Scientist: The site on this bacterial acylphosphatase joins a helix bearing arginines, polar groups and a few hydrocarbon side chains to a strand rich in acids. How does one nanobody suit such mixed chemistry?

The target is MAKRLRLHGRVQGVFCRAYCSQYARLLKIHGAASNLADGTVQVFLNIDDPEMIRRYVSYLINNPKDFTFYGRIESVEEDDYSGSITGDYQF

The starting nanobody is QVQLVESGGGLVQPGGSLRLSCAASGFRLEVLDMGWYRQAPGKQRELVARFYDPDDKKYADSVKGRFTISGDNAKNTVYLQMNSLKPEDTAVYYCNAVIIELGGKIRMKSYWGQGTQVTVSS

Predicted starting complex, target first:
């Protein structure tokens, strides 16, 4: 069972997908990130561990490693996902 | 209906100590992590310390060795022990928490407290 996240805020055109990849690699989480037409960023995570997902989201919001990101994530929605994991940035 | 309640600020002499507390409350919530930020007059708000869990904490370089962050996960509470205080620590200290709201749709967002004044003056 995978998870789908939707990142809201100033998240397109600000290196957000690469930023998502950097934190995913830090936490050894596989997945993919894509821009959506509605201005959000979609992130698929190939895990179902709630603690790891919550740590990932917290790190994205707080940026404790000061990775390059010129935007701001204001909120994150989470849903279950059972499809293929694809996206512009695979990790 | 998320509330962050801060306490522990005040006036202290250089070299003194203060302990700040922040508790999160609300219906159907879970706290992911909490931390402290500060803002002095004319400056940008800056991270002081953040508590992710007992083994995962972050401190600003300017406070390492003097400030200690700790948490009580059962009470959704974070503490900041501030020792060896200096005049440059004078600021409004803000609590921040990343919180999951568990009604219907799962949403994760950060929230801020109202701030508590810390003044270090001889």
């Amino acid at each position: 069972m995978a998870k789908r996240l939707r990142l809201h805020g100033r998240v397109q055109g600000v290196f957000c997908r690469a930023y998502c990849s950097q934190y995913a690699r830090l936490l050894k989480i596989h997945g993919a990130a894509s821009n959506l037409a509605d201005g959000t960023v979609q992130v698929f995570l190939n895990i179902d561990d709630p603690e790891m997902i919550r740590r990932y989201v917290s790190y994205l919001i707080n940026n404790p490693k000061d990775f390059t990101f010129y935007g701001r994530i204001e909120s994150v929605e989470e849903d279950d996902y059972s499809g293929s994991i694809t996206g512009d940035y695979q990790f | 209906q998320v509330q962050l309640v801060e306490s522990g600020g005040g006036l202290v002499q250089p070299g003194g100590s203060l302990r700040l507390s922040c508790a999160a409350s609300g219906f159907r919530l879970e706290v992911l992590d909490m931390g402290w930020y500060r803002q002095a007059p004319g400056k940008q708000r800056e991270l002081v310390a953040r508590f992710y869990d007992p083994d995962d904490k972050k401190y600003a370089d300017s406070v390492k060795g003097r400030f200690t962050i700790s948490g009580d996960n059962a009470k959704n509470t974070v503490y900041l022990q501030m020792n060896s205080l200096k005049p440059e620590d004078t600021a409004v200290y803000y609590c921040n928490a990343v919180i999951i709201e568990l009604g219907g749709k799962i949403r994760m967002k950060s929230y801020w407290g109202q701030g508590t004044q810390v003044t270090v003056s001889s």

Colleague: Every structure here is predicted, and each effect on binding comes from calculation rather than measurement. Numbering is sequential along each chain, not by an antibody scheme. At the start, the binder's CDR1 and CDR2 face the target helix around R54 to N62, while CDR3 reaches the helix and pairs backbone to backbone with the strand at V76 and E78.

Scientist: What happens with R28N in CDR1 and K109R in CDR3 together?

Colleague: The modelled interface improves greatly, and this mutant becomes the running best. Binder position 28 has no stable target contact with either side chain. K109 only grazes the target's E74 and S75, whereas R109 rests against S75. Arginine's broad, flat end may fit the strand better, but neither swap is tested alone, so neither can take the credit.

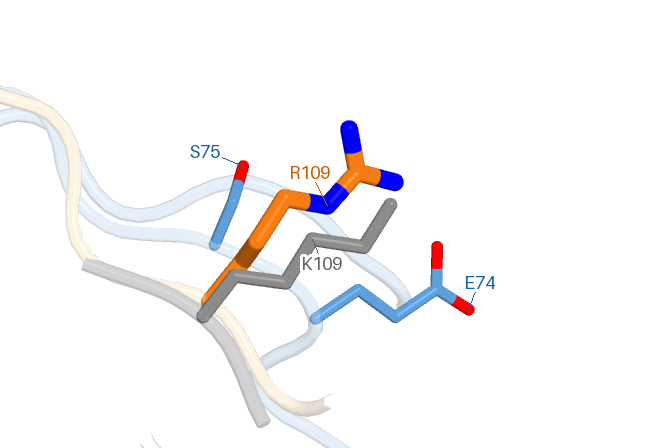
K109R near E74 and S75, with the old side chain gray, the new one orange and the target's residues blue. Dashes in these pictures mark polar contacts in a single prediction; the text goes by what most predictions agree on, which may be fewer bonds.

Scientist: And K58L, in CDR2?

Colleague: The modelled interface is essentially unchanged, so K58 stays. The lysine hydrogen-bonds to the backbone of target P64 and forms a salt bridge with D66, while leucine simply lies against P64. Nonpolar contact with the proline may make up for the lost polar bonds.

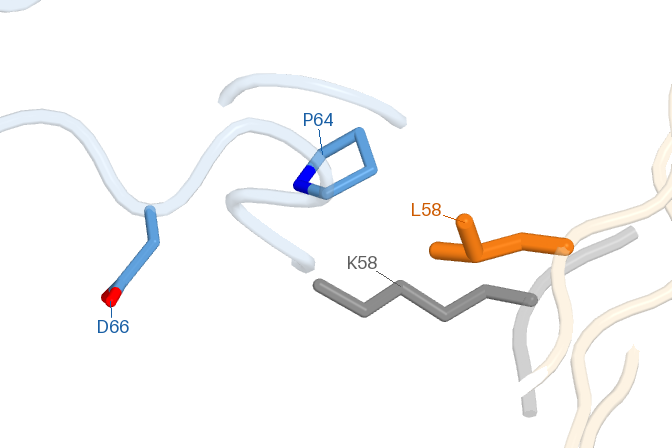
K58L beside the target's P64 and D66.

Scientist: What about D33E, in CDR1?

Colleague: The modelled interface deteriorates sharply. Glutamate hydrogen-bonds to the target's S58 and N62 just as aspartate does, but the binder's Y52 and D56 lose their contacts with target Y59. The extra methylene probably shifts the neighboring loop, so keeping the same charge and partners is not enough.

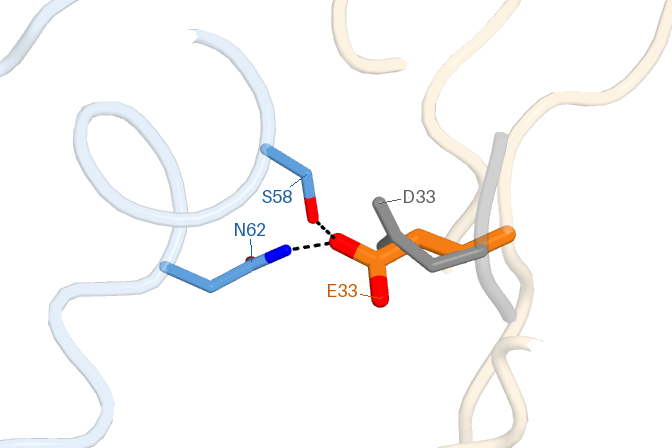
D33E with target residues S58 and N62.

Scientist: How does I100Y in CDR3 fare?

Colleague: It brings a large deterioration in the modelled interface. Both isoleucine and tyrosine lean on the target's R54, so the contacts don't explain the loss. A bulky, rigid ring may be awkward here.

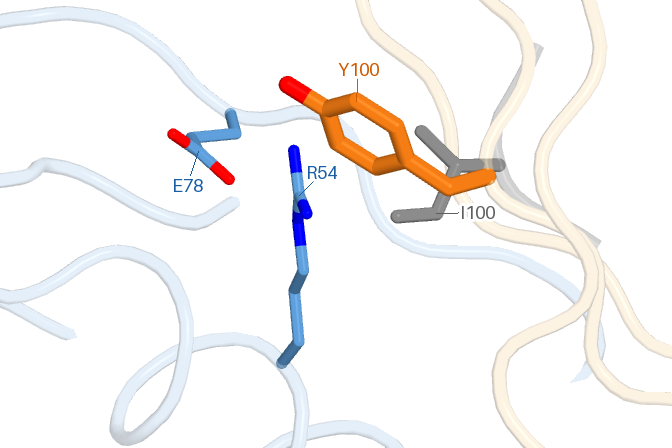
I100Y near the target's R54 and E78.

Scientist: Suppose E30Q in CDR1 is paired with I106Y in CDR3?

Colleague: The modelled interface deteriorates badly. The binder's E30 has a salt bridge with target R54, which neutral Q30 hardly reaches. Y106 keeps the backbone hydrogen bonding and close contact that I106 has with target E78. The lost charge pair is the visible difference, but the larger ring could also be responsible.

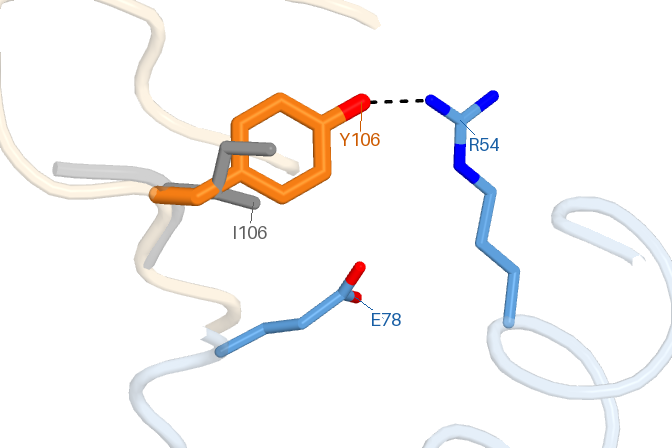
I106Y shown with R54 and E78 of the target.

Scientist: What does I100K do?

Colleague: The modelled interface improves, and this mutant is the new running best. Where isoleucine touches the target's R54, lysine forms a salt bridge with E78 on the strand. The binder also gains contact from L32 to target V57, and a hydrogen bond from Y52 to target N62. Unlike tyrosine, a flexible, positive side chain seems able to exploit the acid nearby.

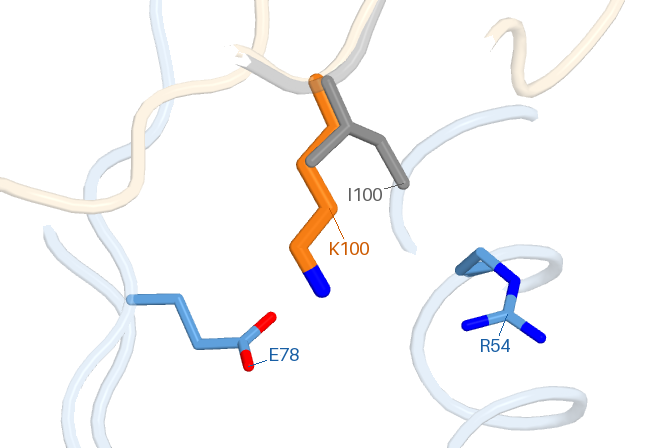
I100K with the target's R54 and E78.

Scientist: With K100 in place, what about Y52N in CDR2?

Colleague: Here the modelled interface deteriorates. The tyrosine lies across the target's R55, S58, Y59 and P64 and hydrogen-bonds to N62. Asparagine offers only a hydrogen bond to R54. The backbone of binder L32 also bonds to R54, but binder D33 loses its bond to S58. A small amide apparently cannot replace the surface that the ring covers.

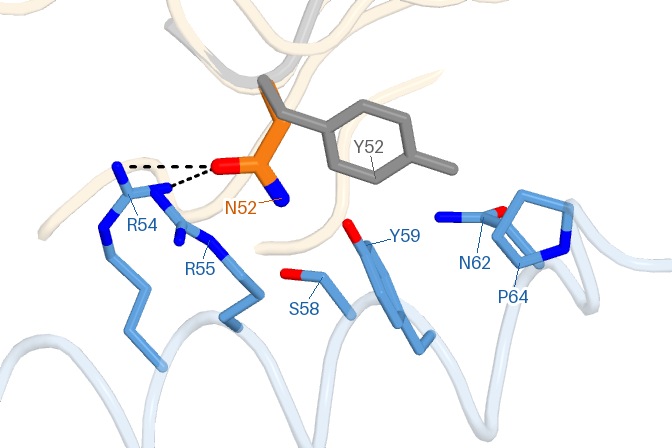
Y52N among target residues R54, R55, S58, Y59, N62 and P64.

Scientist: And R50S, in the same loop?

Colleague: The modelled interface deteriorates steeply. R50 both hydrogen-bonds to target N62 and presses against it, while serine makes no lasting contact. The binder's L32 also leaves V57, and Y52 comes away from R55 and S58. That suggests the larger side chain helps seat its neighbors on the helix.

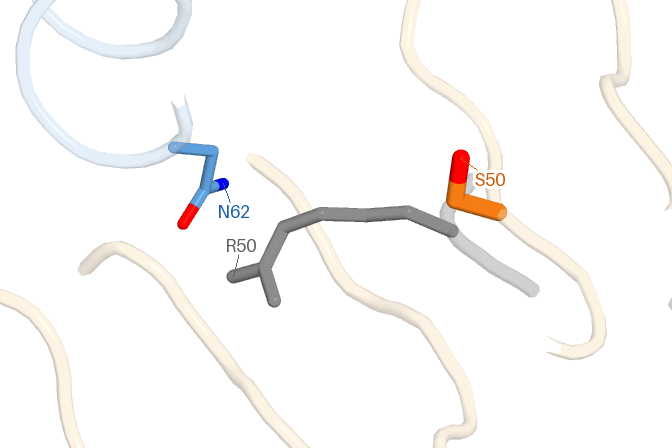
R50S beside the target's N62.

Scientist: What comes of combining R50N with K100R?

Colleague: A large deterioration in the modelled interface. R100 keeps the salt bridge to target E78, but N50 only brushes N62, and the binder's L32 and Y52 lose their links to V57 and N62 respectively. Binder K58 gains contact with P64, while K105 trades target D79 for E77 and approaches the like-charged R6. Shortening position 50 is a plausible cause, as with serine, though the effect of K100R can't be separated out.

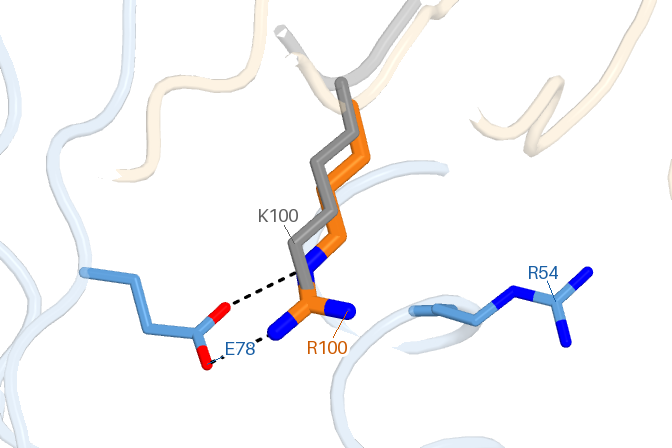
K100R near target residues R54 and E78.

Scientist: How about D56M, in CDR2?

Colleague: The modelled interface holds about level, and D56 is retained. Aspartate makes a salt bridge with target R55 and a hydrogen bond to Y59; methionine instead lies along Y59, P64 and K65. The binder's D33 and R50 lose their bonds to N62, and Y52 leaves R55, but L32 gains contacts with R54 and S58, and Y52 bonds to the N62 backbone. The gains and losses seem to cancel.

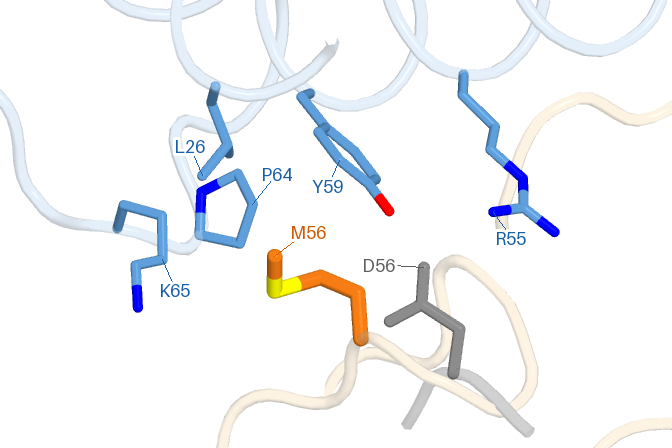
D56M with the target's L26, R55, Y59, P64 and K65.

Scientist: And D53I, nearby?

Colleague: With that swap the modelled interface deteriorates. D53 forms a salt bridge with target R55, whereas isoleucine touches R54 and bonds to R55 only through backbone. Binder Y52 slips off R55 and S58, and now touches N62 without a hydrogen bond. An acid here probably both complements the arginine and helps position the ring next door.

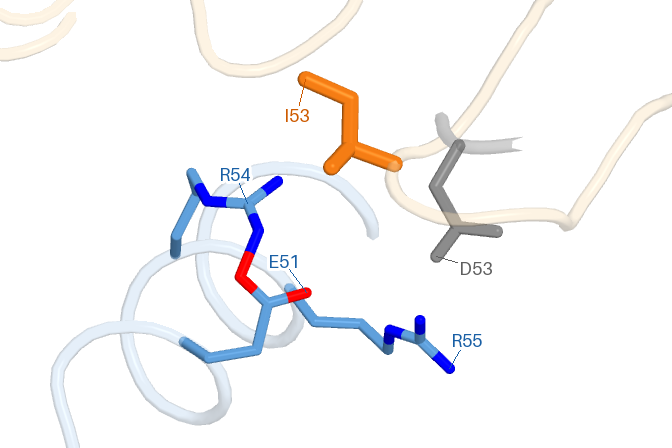
D53I near E51, R54 and R55 of the target.

Scientist: What about L32Q in CDR1 with S110Y in CDR3?

Colleague: The modelled interface deteriorates severely, and the prediction no longer settles on a reliable arrangement of the complex. Beforehand, L32 sits against the target's R54 and V57, and S110 skims I61. Making a nonpolar contact polar could hurt, as could crowding the helix with a ring, but there are no trustworthy new contacts to judge by.

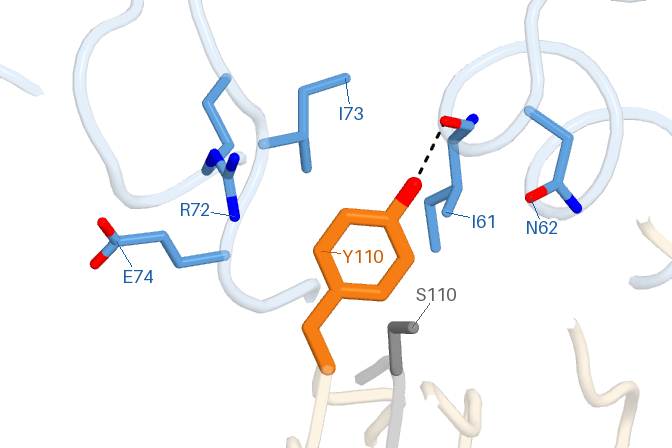
S110Y with target residues I61, N62, R72, I73 and E74.

Scientist: How does D33Q turn out?

Colleague: The modelled interface suffers a large deterioration. Glutamine keeps the hydrogen bond to target N62 but merely touches S58. The binder's L32 loses V57, and Y52 loses its bond to N62. Glutamate and glutamine differ in charge but share an extra methylene, so length looks like the common problem.

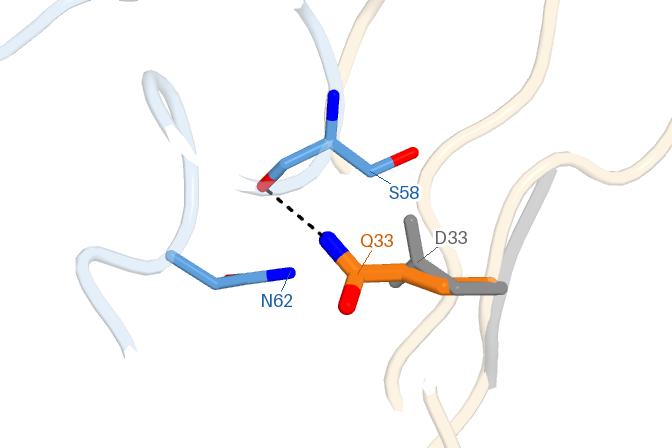
D33Q beside the target's S58 and N62.

Scientist: What happens with R50I?

Colleague: There is little change in the modelled interface, and the running best keeps R50. Isoleucine cannot make arginine's hydrogen bond to target N62, yet it still nestles against that residue. Set beside serine and asparagine, this suggests that filling the space by N62 matters more than charge or hydrogen bonding.

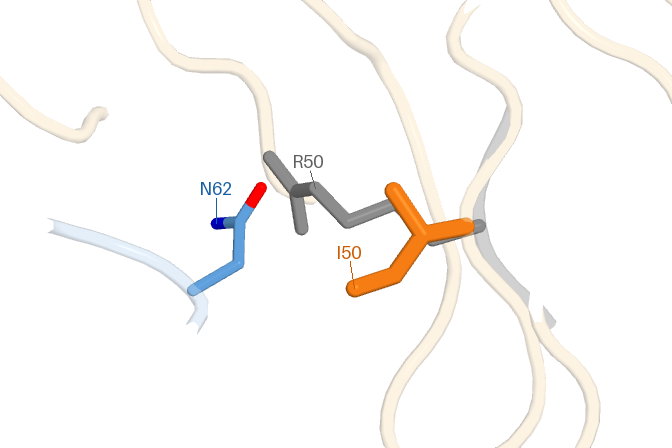
R50I next to target residue N62.

Scientist: And G104E with K105R, both in CDR3?

Colleague: The modelled interface stays much the same, so neither is carried forward. Binder position 104 has no persistent target contact before or after. K105 lies against target E77 and forms a salt bridge with D79, whereas R105 only grazes E77. That bridge may contribute little, unless the paired swaps offset each other.

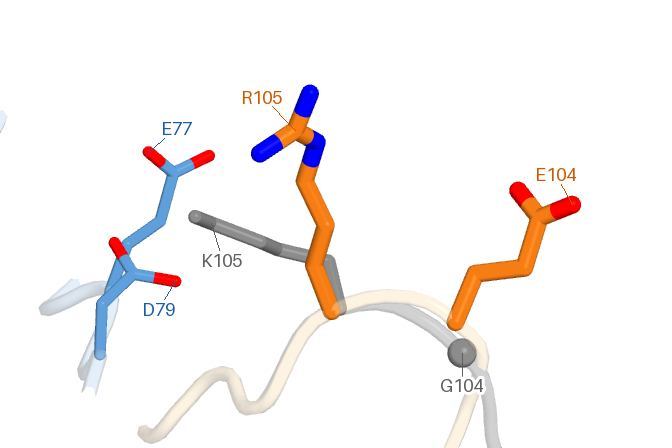
K105R and G104E near the target's E77 and D79.

Scientist: What does R50A do?

Colleague: The modelled interface deteriorates. Alanine gives up arginine's contact with target N62, and binder Y52 loses its hold on R55, S58 and N62. This fits a need for bulk at position 50, although the contacts don't explain why alanine costs less than serine.

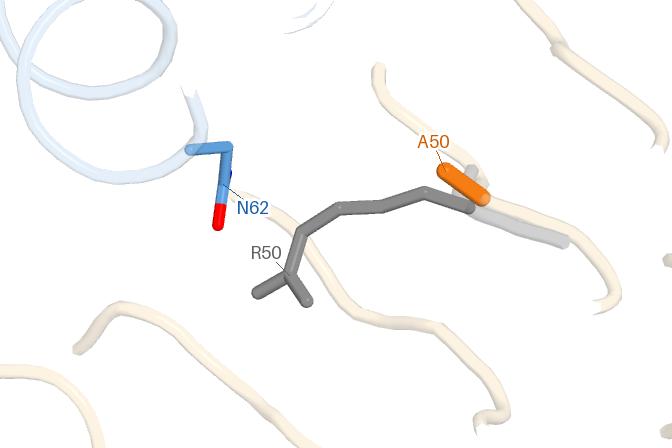
R50A shown with the target's N62.

Scientist: What about L32D in CDR1 together with V98M in CDR3?

Colleague: The modelled interface deteriorates heavily. D32 still touches target R54 but loses leucine's contact with V57. M98 keeps valine's contact with I61 and extends to S58. Meanwhile the binder's D33 and R50 lose their bonds to N62, and Y52 leaves S58. A charge beside nonpolar V57 or crowding by methionine could each be at fault.

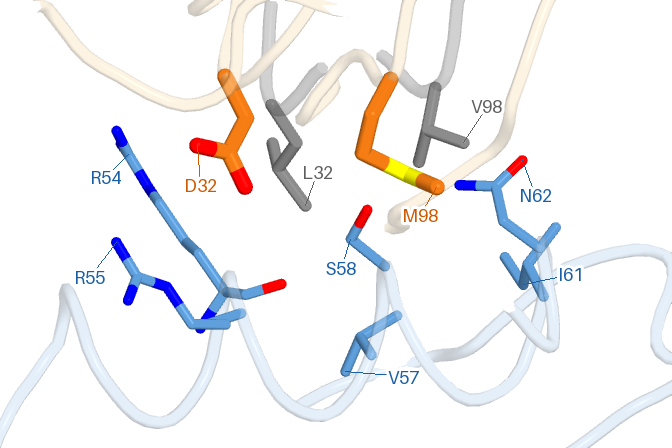
V98M and L32D with target residues R54, R55, V57, S58, I61 and N62.

Scientist: And E30H in CDR1 with Y52K in CDR2?

Colleague: The deterioration in the modelled interface is large. In the running best, E30 only skims target R54, and H30 does likewise. K52 gives up the tyrosine's broad contact and forms a salt bridge with target E51, but sits near positive R55. The binder's L32, D33 and R50 also lose links to V57, S58 and N62 respectively. Losing the ring is the likelier cause, given Y52N, though E30H may contribute.

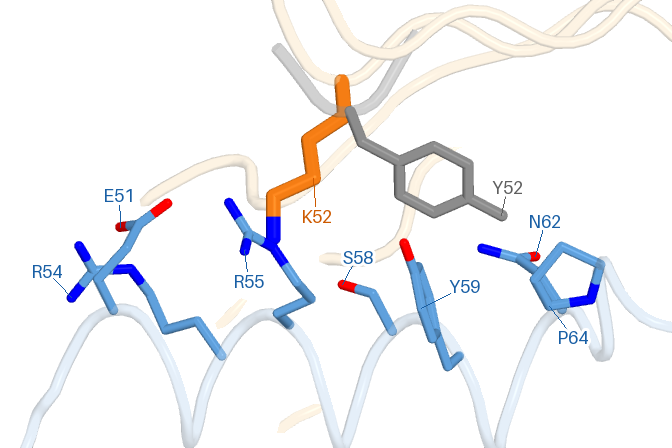
Y52K among the target's E51, R54, R55, S58, Y59, N62 and P64.

Scientist: Which design is best overall?

Colleague: The one carrying R28N, I100K and K109R. Its modelled interface is greatly improved over the start and is predicted with confidence.

Its sequence is QVQLVESGGGLVQPGGSLRLSCAASGFNLEVLDMGWYRQAPGKQRELVARFYDPDDKKYADSVKGRFTISGDNAKNTVYLQMNSLKPEDTAVYYCNAVIKELGGKIRMRSYWGQGTQVTVSS

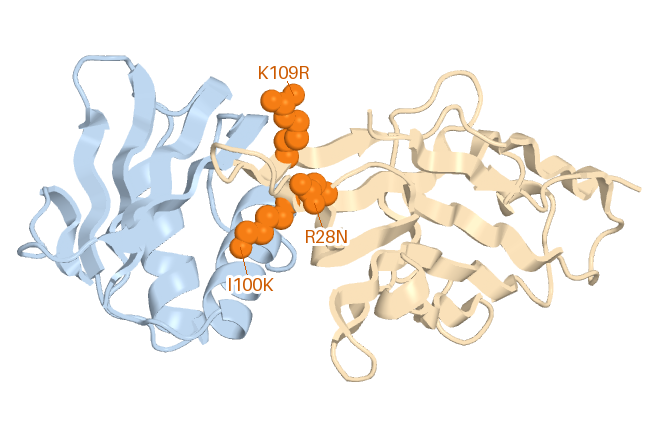
The whole final complex, with the target pale blue, the binder pale orange and side chains that differ from the start as orange spheres.

Scientist: So what does this target want from a binder?

Colleague: Along the helix, the predictions favor a short acid at binder position 33 for target S58 and N62, the broad ring of Y52, and an acid at 53 facing R55. Position 50 appears to need bulk against N62, from arginine or isoleucine. Nonpolar L32 and V98 cover target V57 and I61, though they are changed only in paired swaps. Positions 56 and 58 each tolerate a nonpolar replacement.

Along the strand, the favored design pairs the backbones of binder I106 and M108 with target E78 and V76, and places lysine at 100 opposite E78. R109 rests on target S75, with its benefit inseparable from that of N28. The predictions argue against lengthening position 33, putting a small residue at 50, losing the ring at 52 or the acid at 53, and placing tyrosine at 100.